Client: How does this nanobody sit on its target, a site-specific integrase from Clostridium botulinum?

Target: MKAFNNTNELIDFKIHLLNNDLSESTIAFYINNVIQFQIYFEDTDSIDFGYSKVTIIDLRDYRSFLLNVKKLNANTVNTKIMYLKSYFNFLYDSKLLKVNPAKDFKNIKIANNYKVKSFDDKTYRKLRREIYRAAKPML

Starting nanobody: EVQLVESGGGLVQAGGSLRLFCAASGFTVSDYNMAWLRQAPGKRREWVALIYPDGDTGYADSVKDRFTISRDNAKNTVSLQMNSLKPEDTAIYFCARIDILDLSLWGQGTQVTVSS

The predicted pose of the binder on its target:
Amino acid sequence: MKAFNNTNELIDFKIHLLNNDLSESTIAFYINNVIQFQIYFEDTDSIDFGYSKVTIIDLRDYRSFLLNVKKLNANTVNTKIMYLKSYFNFLYDSKLLKVNPAKDFKNIKIANNYKVKSFDDKTYRKLRREIYRAAKPML
Amino acid sequence: EVQLVESGGGLVQAGGSLRLFCAASGFTVSDYNMAWLRQAPGKRREWVALIYPDGDTGYADSVKDRFTISRDNAKNTVSLQMNSLKPEDTAIYFCARIDILDLSLWGQGTQVTVSS
């Protein structure tokens, strides 16, 4: 099945993000994360994607897929979850969804090394910079 | 080369009307999501109106029922009819082609000033 992805909802989401002064490169990262989930959903459920068909179970299965099949680290998975939640929150706040499937969708808990071992501070700072800077579209 | 050129801006009294035009070259407007955005001095850019390829439209709440986006496919233009203008509508108005993954194409903008 070809296409998907030029849905009115993704355009509406892009305009919403532009109104929040996000750069177009950052916006592309948000939208690519949504498209990656759509591909996963269609491959896994063997049905065409629709945002109204997504449940919390689908989101939890995607988190597990990213962590256990794609082998992404927990911080990267939590970042992807954050951007995906932003999309579903937008759909709900815009009344395009009656129920927000991401309402109770939780991040992976990351073990917290107390500040006695401040060796992890550089990793957190690097990740925060990547969140604000990462939005490189795939060529 | 692809290009958008806005026109029709100017000074108008509160309660008046104005029509903006956006001439596109290098692509067909009916194939793309076309939008109007605006930016007032000292404020963030604000979405105003959108027309989808299928002809469906959307509006910001602040302009709903006062502004109408339309297109003329024969002239390859997008228009914004603005009625019941208020001083808070004063801004530079930009026409844009909104692409999902690529950079959007923007015009240079046209100034609309609504005097009280």
């Amino acid at each position: 099945m070809k296409a998907f992805n030029n849905t009115n909802e993704l355009i509406d989401f892009k305009i919403h993000l532009l109104n929040n002064d996000l750069s177009e490169s950052t916006i592309a990262f948000y939208i690519n994360n949504v498209i990656q989930f759509q591909i996963y959903f269609e491959d896994t459920d063997s049905i065409d994607f629709g945002y109204s068909k997504v449940t919390i179970i689908d989101l939890r299965d995607y988190r597990s897929f990213l962590l256990n099949v794609k082998k992404l680290n927990a911080n990267t998975v939590n970042t992807k979850i954050m951007y995906l939640k932003s999309y579903f929150n937008f759909l709900y706040d815009s009344k395009l969804l009656k129920v927000n499937p991401a309402k109770d969708f939780k991040n992976i808990k990351i073990a917290n090394n107390y500040k006695v071992k401040s060796f992890d501070d550089k990793t957190y700072r690097k990740l925060r910079r990547e969140i604000y800077r990462a939005a490189k579209p795939m060529l | 080369e692809v290009q958008l050129v806005e026109s029709g801006g100017g000074l108008v009294q509160a309660g008046g009307s104005l029509r903006l035009f956006c001439a596109a070259s290098g692509f067909t407007v009916s194939d793309y999501n076309m939008a109007w955005l605006r930016q007032a001095p000292g404020k963030r850019r604000e979405w105003v109106a959108l027309i989808y390829p299928d002809g469906d439209t959307g509006y910001a709440d602040s302009v709903k029922d006062r502004f109408t986006i339309s297109r003329d496919n024969a002239k390859n233009t997008v228009s914004l009819q603005m009625n019941s203008l208020k001083p808070e509508d004063t801004a530079i108005y930009f026409c844009a082609r909104i692409d999902i993954l690529d950079l959007s194409l923007w015009g240079q903008g046209t100034q609309v000033t609504v005097s009280s």

Consultant: All structures and binding effects here are predictions, with no binder made or tested. Numbering is sequential along each chain, not by an antibody scheme.

The nanobody covers a largely helical patch. Its N33, L50, I98 and I100 gather around target I11, while W47 and L50 lie against target I15. Binder Y52 hydrogen-bonds to target D12, the CDR3 backbone at D99 and D102 to target K14, and binder S104 and W106 to target E24.

Client: We begin with L101->H and S104->P in the binder's CDR3. What happens?

Consultant: The pair is far inferior by the score, with no reliable pose. L101 only grazes target N32 and I35, but S104 bonds to target E24 through both backbone and side chain. Proline lacks an amide hydrogen and a hydroxyl, which may explain the loss.

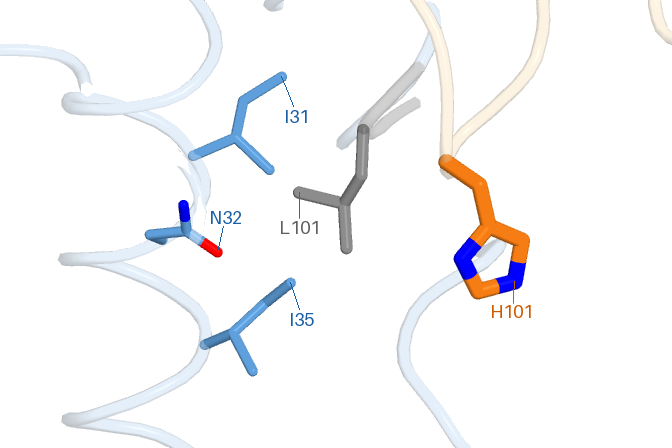
L101->H is overlaid on the earlier pose near target I31, N32 and I35, with the old side chain gray, the new orange and the target blue. Throughout, dashed lines are the polar contacts of just the one model drawn; the text goes by what most predictions agree on, which may be fewer bonds.

Client: What about L103->R with S104->K?

Consultant: This is also far inferior, and its placement is uncertain. Both original residues contact target E24. Positive charges might seem to suit a glutamate, but these long side chains may fit poorly where leucine packs and serine bonds.

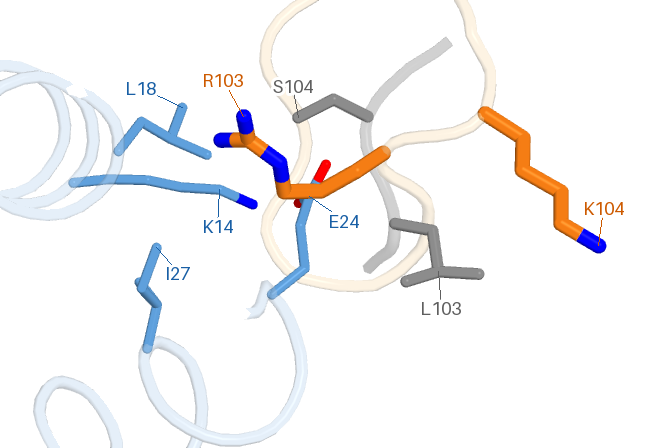
L103->R and S104->K are overlaid on the earlier pose near target K14, L18 and E24.

Client: And L50->F in CDR2 with I100->L in CDR3?

Consultant: By the score it is inferior, without a dependable pose. L50 rests on target I11 and I15, and I100 on I11. Both replacements stay hydrophobic, so shape may be the problem.

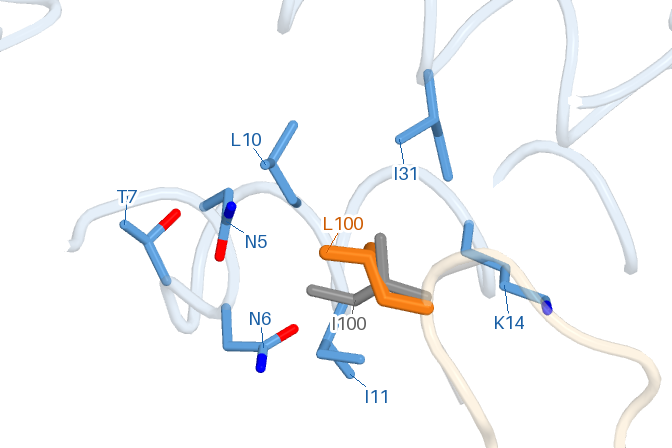
I100->L is overlaid on the earlier pose near target T7, L10 and I11.

Client: How does N33->T in CDR1 fare with D99->F in CDR3?

Consultant: It comes out far inferior, with no settled position. Threonine alters a contact with target I11, while a bulky ring might disturb the backbone that bonds to target K14. Either could be responsible.

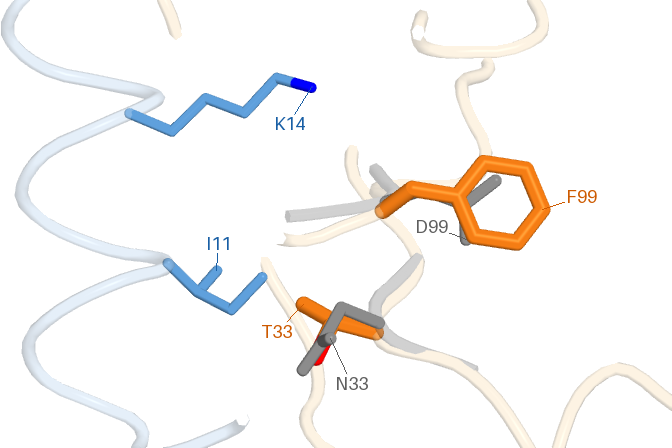
N33->T and D99->F are overlaid on the earlier pose near target I11 and K14.

Client: The next round pairs N33->H with S104->T.

Consultant: That is superior by the score and becomes the best design so far. H33 keeps the contact with target I11 and adds a hydrogen bond to target N8. T104, still carrying a hydroxyl, preserves the bonds to target E24. Binder L50 loses touch with I11. The added bond plausibly helps, though neither substitution appears alone.

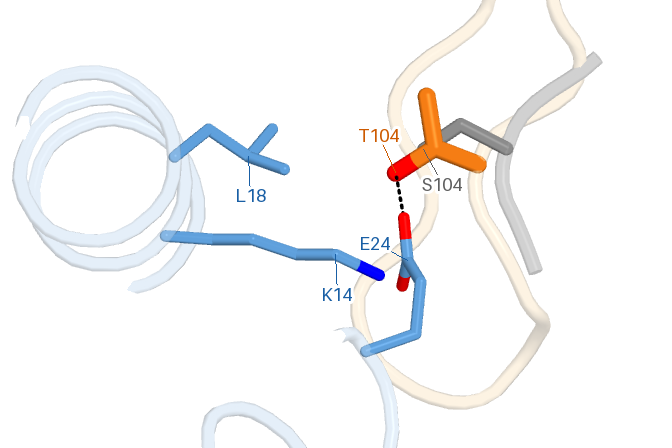
S104->T is shown with target K14, L18 and E24.

Client: Building on that, what do L50->P and Y52->F do in CDR2?

Consultant: They leave the design far inferior, with no trustworthy pose. Phenylalanine lacks the hydroxyl that Y52 offers target D12, and proline may distort the strand where L50 meets target I15.

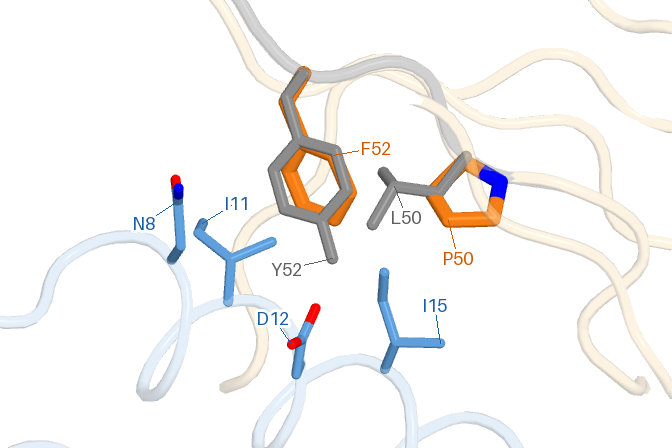
L50->P and Y52->F are overlaid on the earlier pose near target N8, I11, D12 and I15.

Client: And Y52->I with D102->F?

Consultant: Far inferior again, and the docking is unresolved. Isoleucine has neither the ring to lie against target N8 nor a group to bond to target D12. Phenylalanine might also unsettle the CDR3 backbone near target K14.

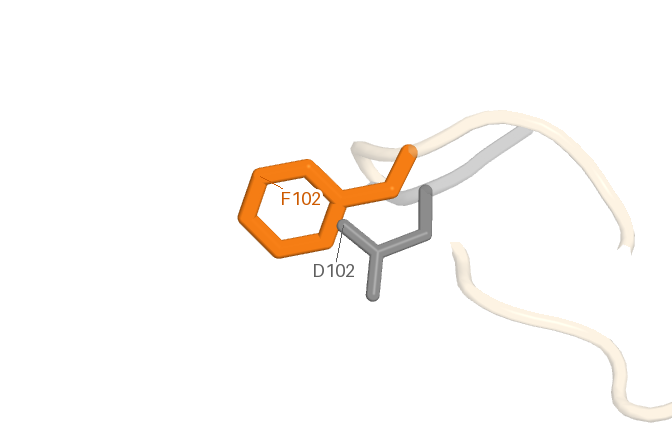
D102->F is shown with no target residue close enough to draw.

Client: What if CDR3 takes D99->S and I100->L?

Consultant: The result is inferior to the best design so far. S99 retains the backbone bond to target K14. I100 by now touches target T7, L10 and I11, and leucine trades T7 for target I31. These contacts don't clearly explain the decline, though both variants carrying L100 fall behind.

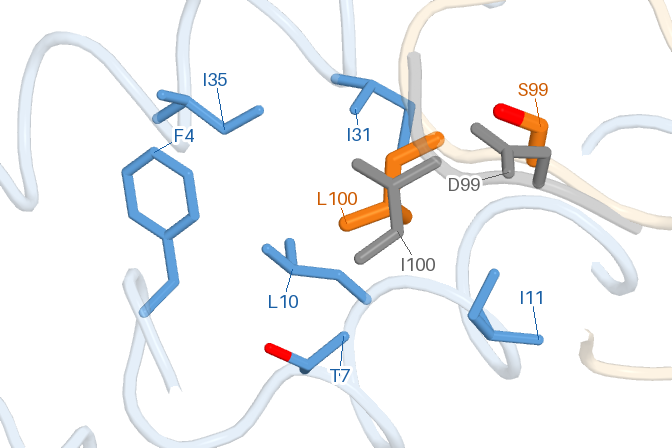
D99->S and I100->L are shown with target T7, L10, I11 and I31.

Client: How about H33->F and T104->R?

Consultant: The score rates this far inferior, and no convincing pose emerges. Phenylalanine cannot reproduce histidine's hydrogen bond to target N8, and arginine replaces the compact hydroxyl beside target E24, so both ends of the interface may suffer.

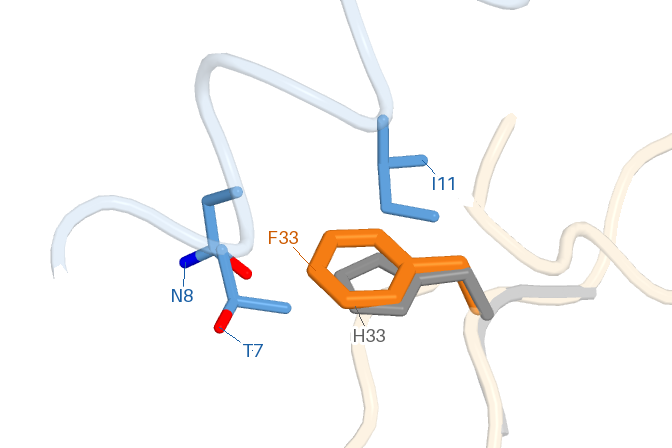
H33->F is overlaid on the earlier pose near target T7, N8 and I11.

Client: Then D31->R in CDR1 with I98->T in CDR3?

Consultant: This pairing is far inferior, its position in doubt. Binder D31 has no lasting target contact, whereas I98 nestles against target I11, K14 and I15. A smaller, polar threonine probably fills that spot poorly, although the charge reversal could matter too.

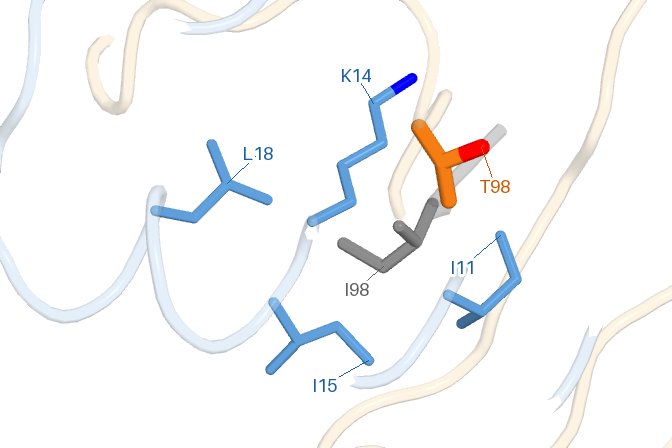
I98->T is shown with target I11, K14, I15 and L18.

Client: What comes of L103->E and T104->L?

Consultant: A far inferior design that cannot be placed reliably. Glutamate may repel target E24, and leucine has no hydroxyl to offer it.

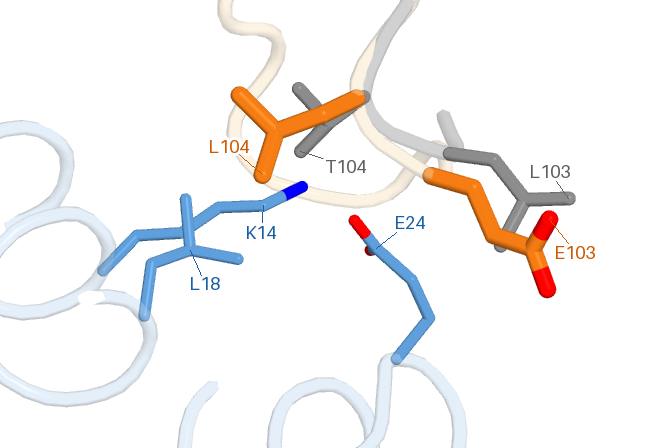
L103->E and T104->L are overlaid on the earlier pose near target K14, L18 and E24.

Client: Suppose CDR3 gets I100->F and L103->F.

Consultant: The score is about level, so neither is kept. F100 extends isoleucine's contacts to target F4, I31 and I35, F103 still leans on target E24, and binder R44 gains a hydrogen bond to target N20. There seems to be room for rings, but the extra contact brings no clear predicted benefit.

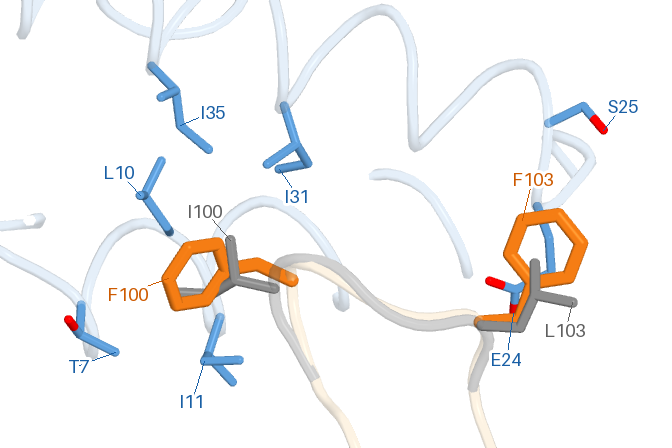
I100->F and L103->F are shown with target L10, I11, E24, I31 and I35.

Client: And I100->V with D102->N?

Consultant: Essentially a tie, and the best design so far stands. Valine gives up target T7 but holds L10 and I11. N102 keeps the backbone bond to target K14, suggesting that the negative charge there is dispensable.

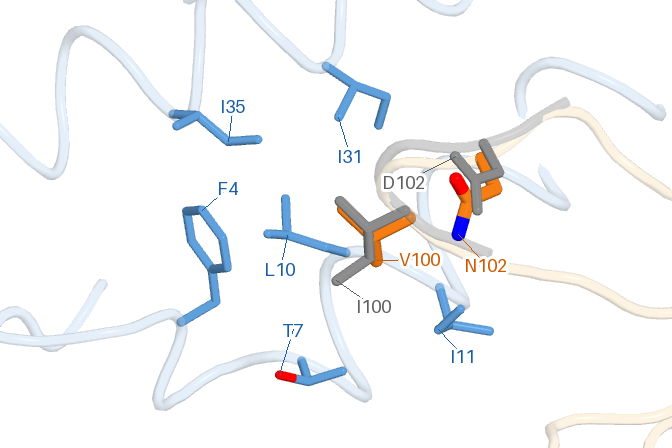
I100->V and D102->N are shown with target T7, L10 and I11.

Client: What do Y32->H in CDR1 and L103->P in CDR3 give?

Consultant: A design superior by the score, so both carry forward. Neither residue at binder position 32 touches the target consistently. P103 sits against target E24 as leucine does, and framework R45 now contacts target L18. Proline may steady the loop, but its share of the gain is unknown.

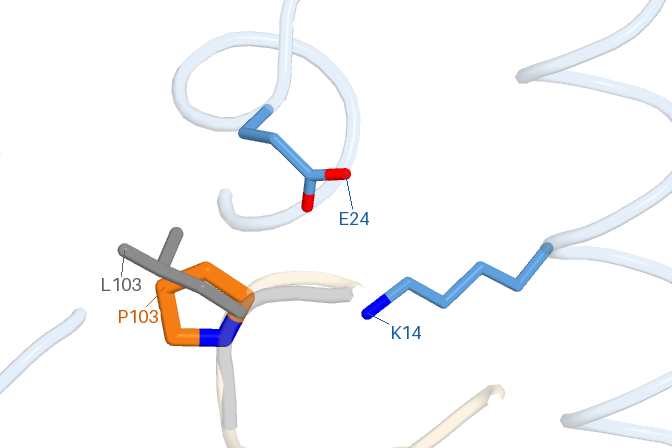
L103->P is shown near target K14 and E24, with the old binder laid onto the new pose.

Client: From there, G58->K in CDR2 with D102->S?

Consultant: The score finds this superior, making it the best design so far. Where glycine has no regular contact, K58 just brushes target D12, and S102 maintains the backbone bond to target K14. Adding a positive charge and removing a negative one could suit this acid-bearing patch, but the contacts themselves explain little.

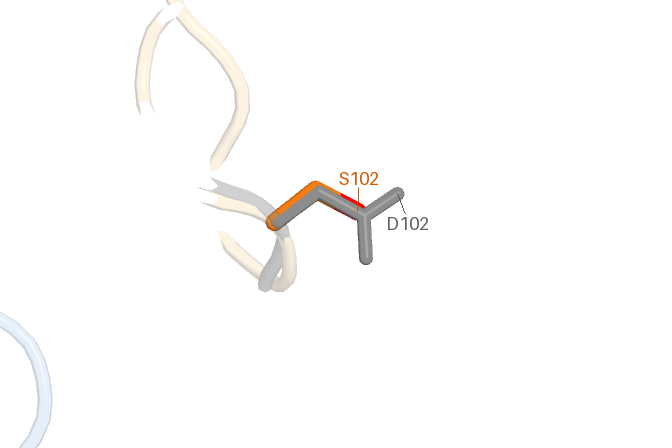
D102->S is shown with no target residue close enough to draw.

Client: And H33->Y with L101->P?

Consultant: Neither superior nor inferior to any real degree, so the pair is left behind. Y33 keeps the bond to target N8 and the contact with I11, and also reaches T7. P101, like leucine, only skims the target near I35, while binder I100 picks up target I31. Tyrosine appears to do histidine's job.

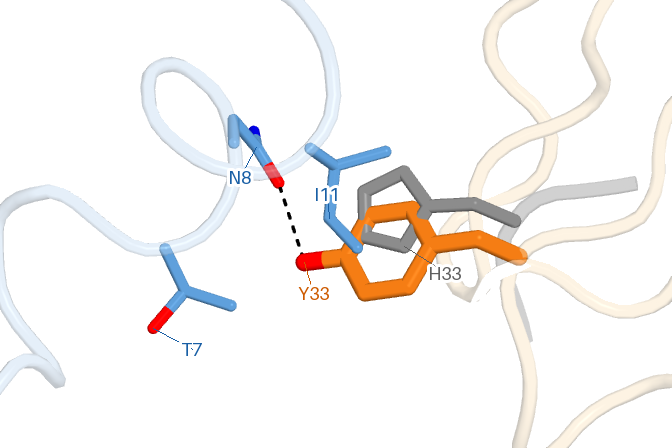
H33->Y is shown with target T7, N8 and I11.

Client: Which design is best overall?

Consultant: The one combining Y32->H, N33->H, G58->K, D102->S, L103->P and S104->T. It is far superior to the start by the score, though its predicted interface is only moderately confident.

Final nanobody: EVQLVESGGGLVQAGGSLRLFCAASGFTVSDHHMAWLRQAPGKRREWVALIYPDGDTKYADSVKDRFTISRDNAKNTVSLQMNSLKPEDTAIYFCARIDILSPTLWGQGTQVTVSS

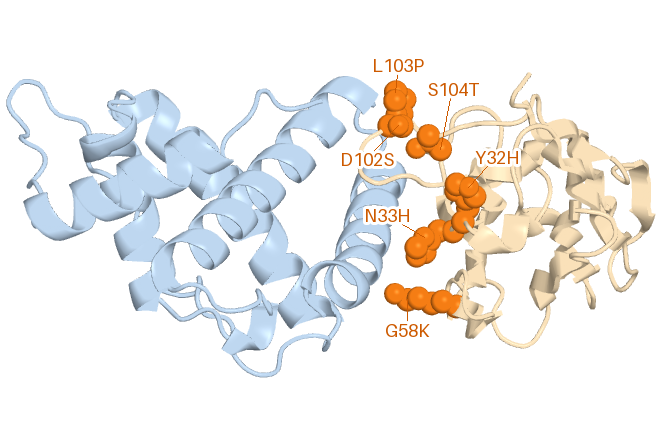
The final complex has the target in pale blue, the binder in pale orange and the changed side chains as orange spheres.

Client: So what does this target want from a binder?

Consultant: The predictions favor hydrophobic cover over target L10, I11 and I15, supplied by binder W47, L50, I98 and I100, with framework R45 and W106 against target L18. Around that, they favor a hydrogen-bonding ring at binder 33 for target N8, tyrosine at 52 for target D12, and a small hydroxyl side chain at 104 for target E24.

Target K14 bonds to the CDR3 backbone at 99 and 102, and small polar residues suit 102. Position 100 accommodates valine or phenylalanine, and 103 accepts leucine, phenylalanine or proline.

Since every substitution comes paired, the cautions are inferences. Avoid charge at 103, leucine at 100, phenylalanine at 99 or 102, and replacing L50 or shrinking I98. The predictions particularly disfavor losing the hydroxyl at 52 or 104.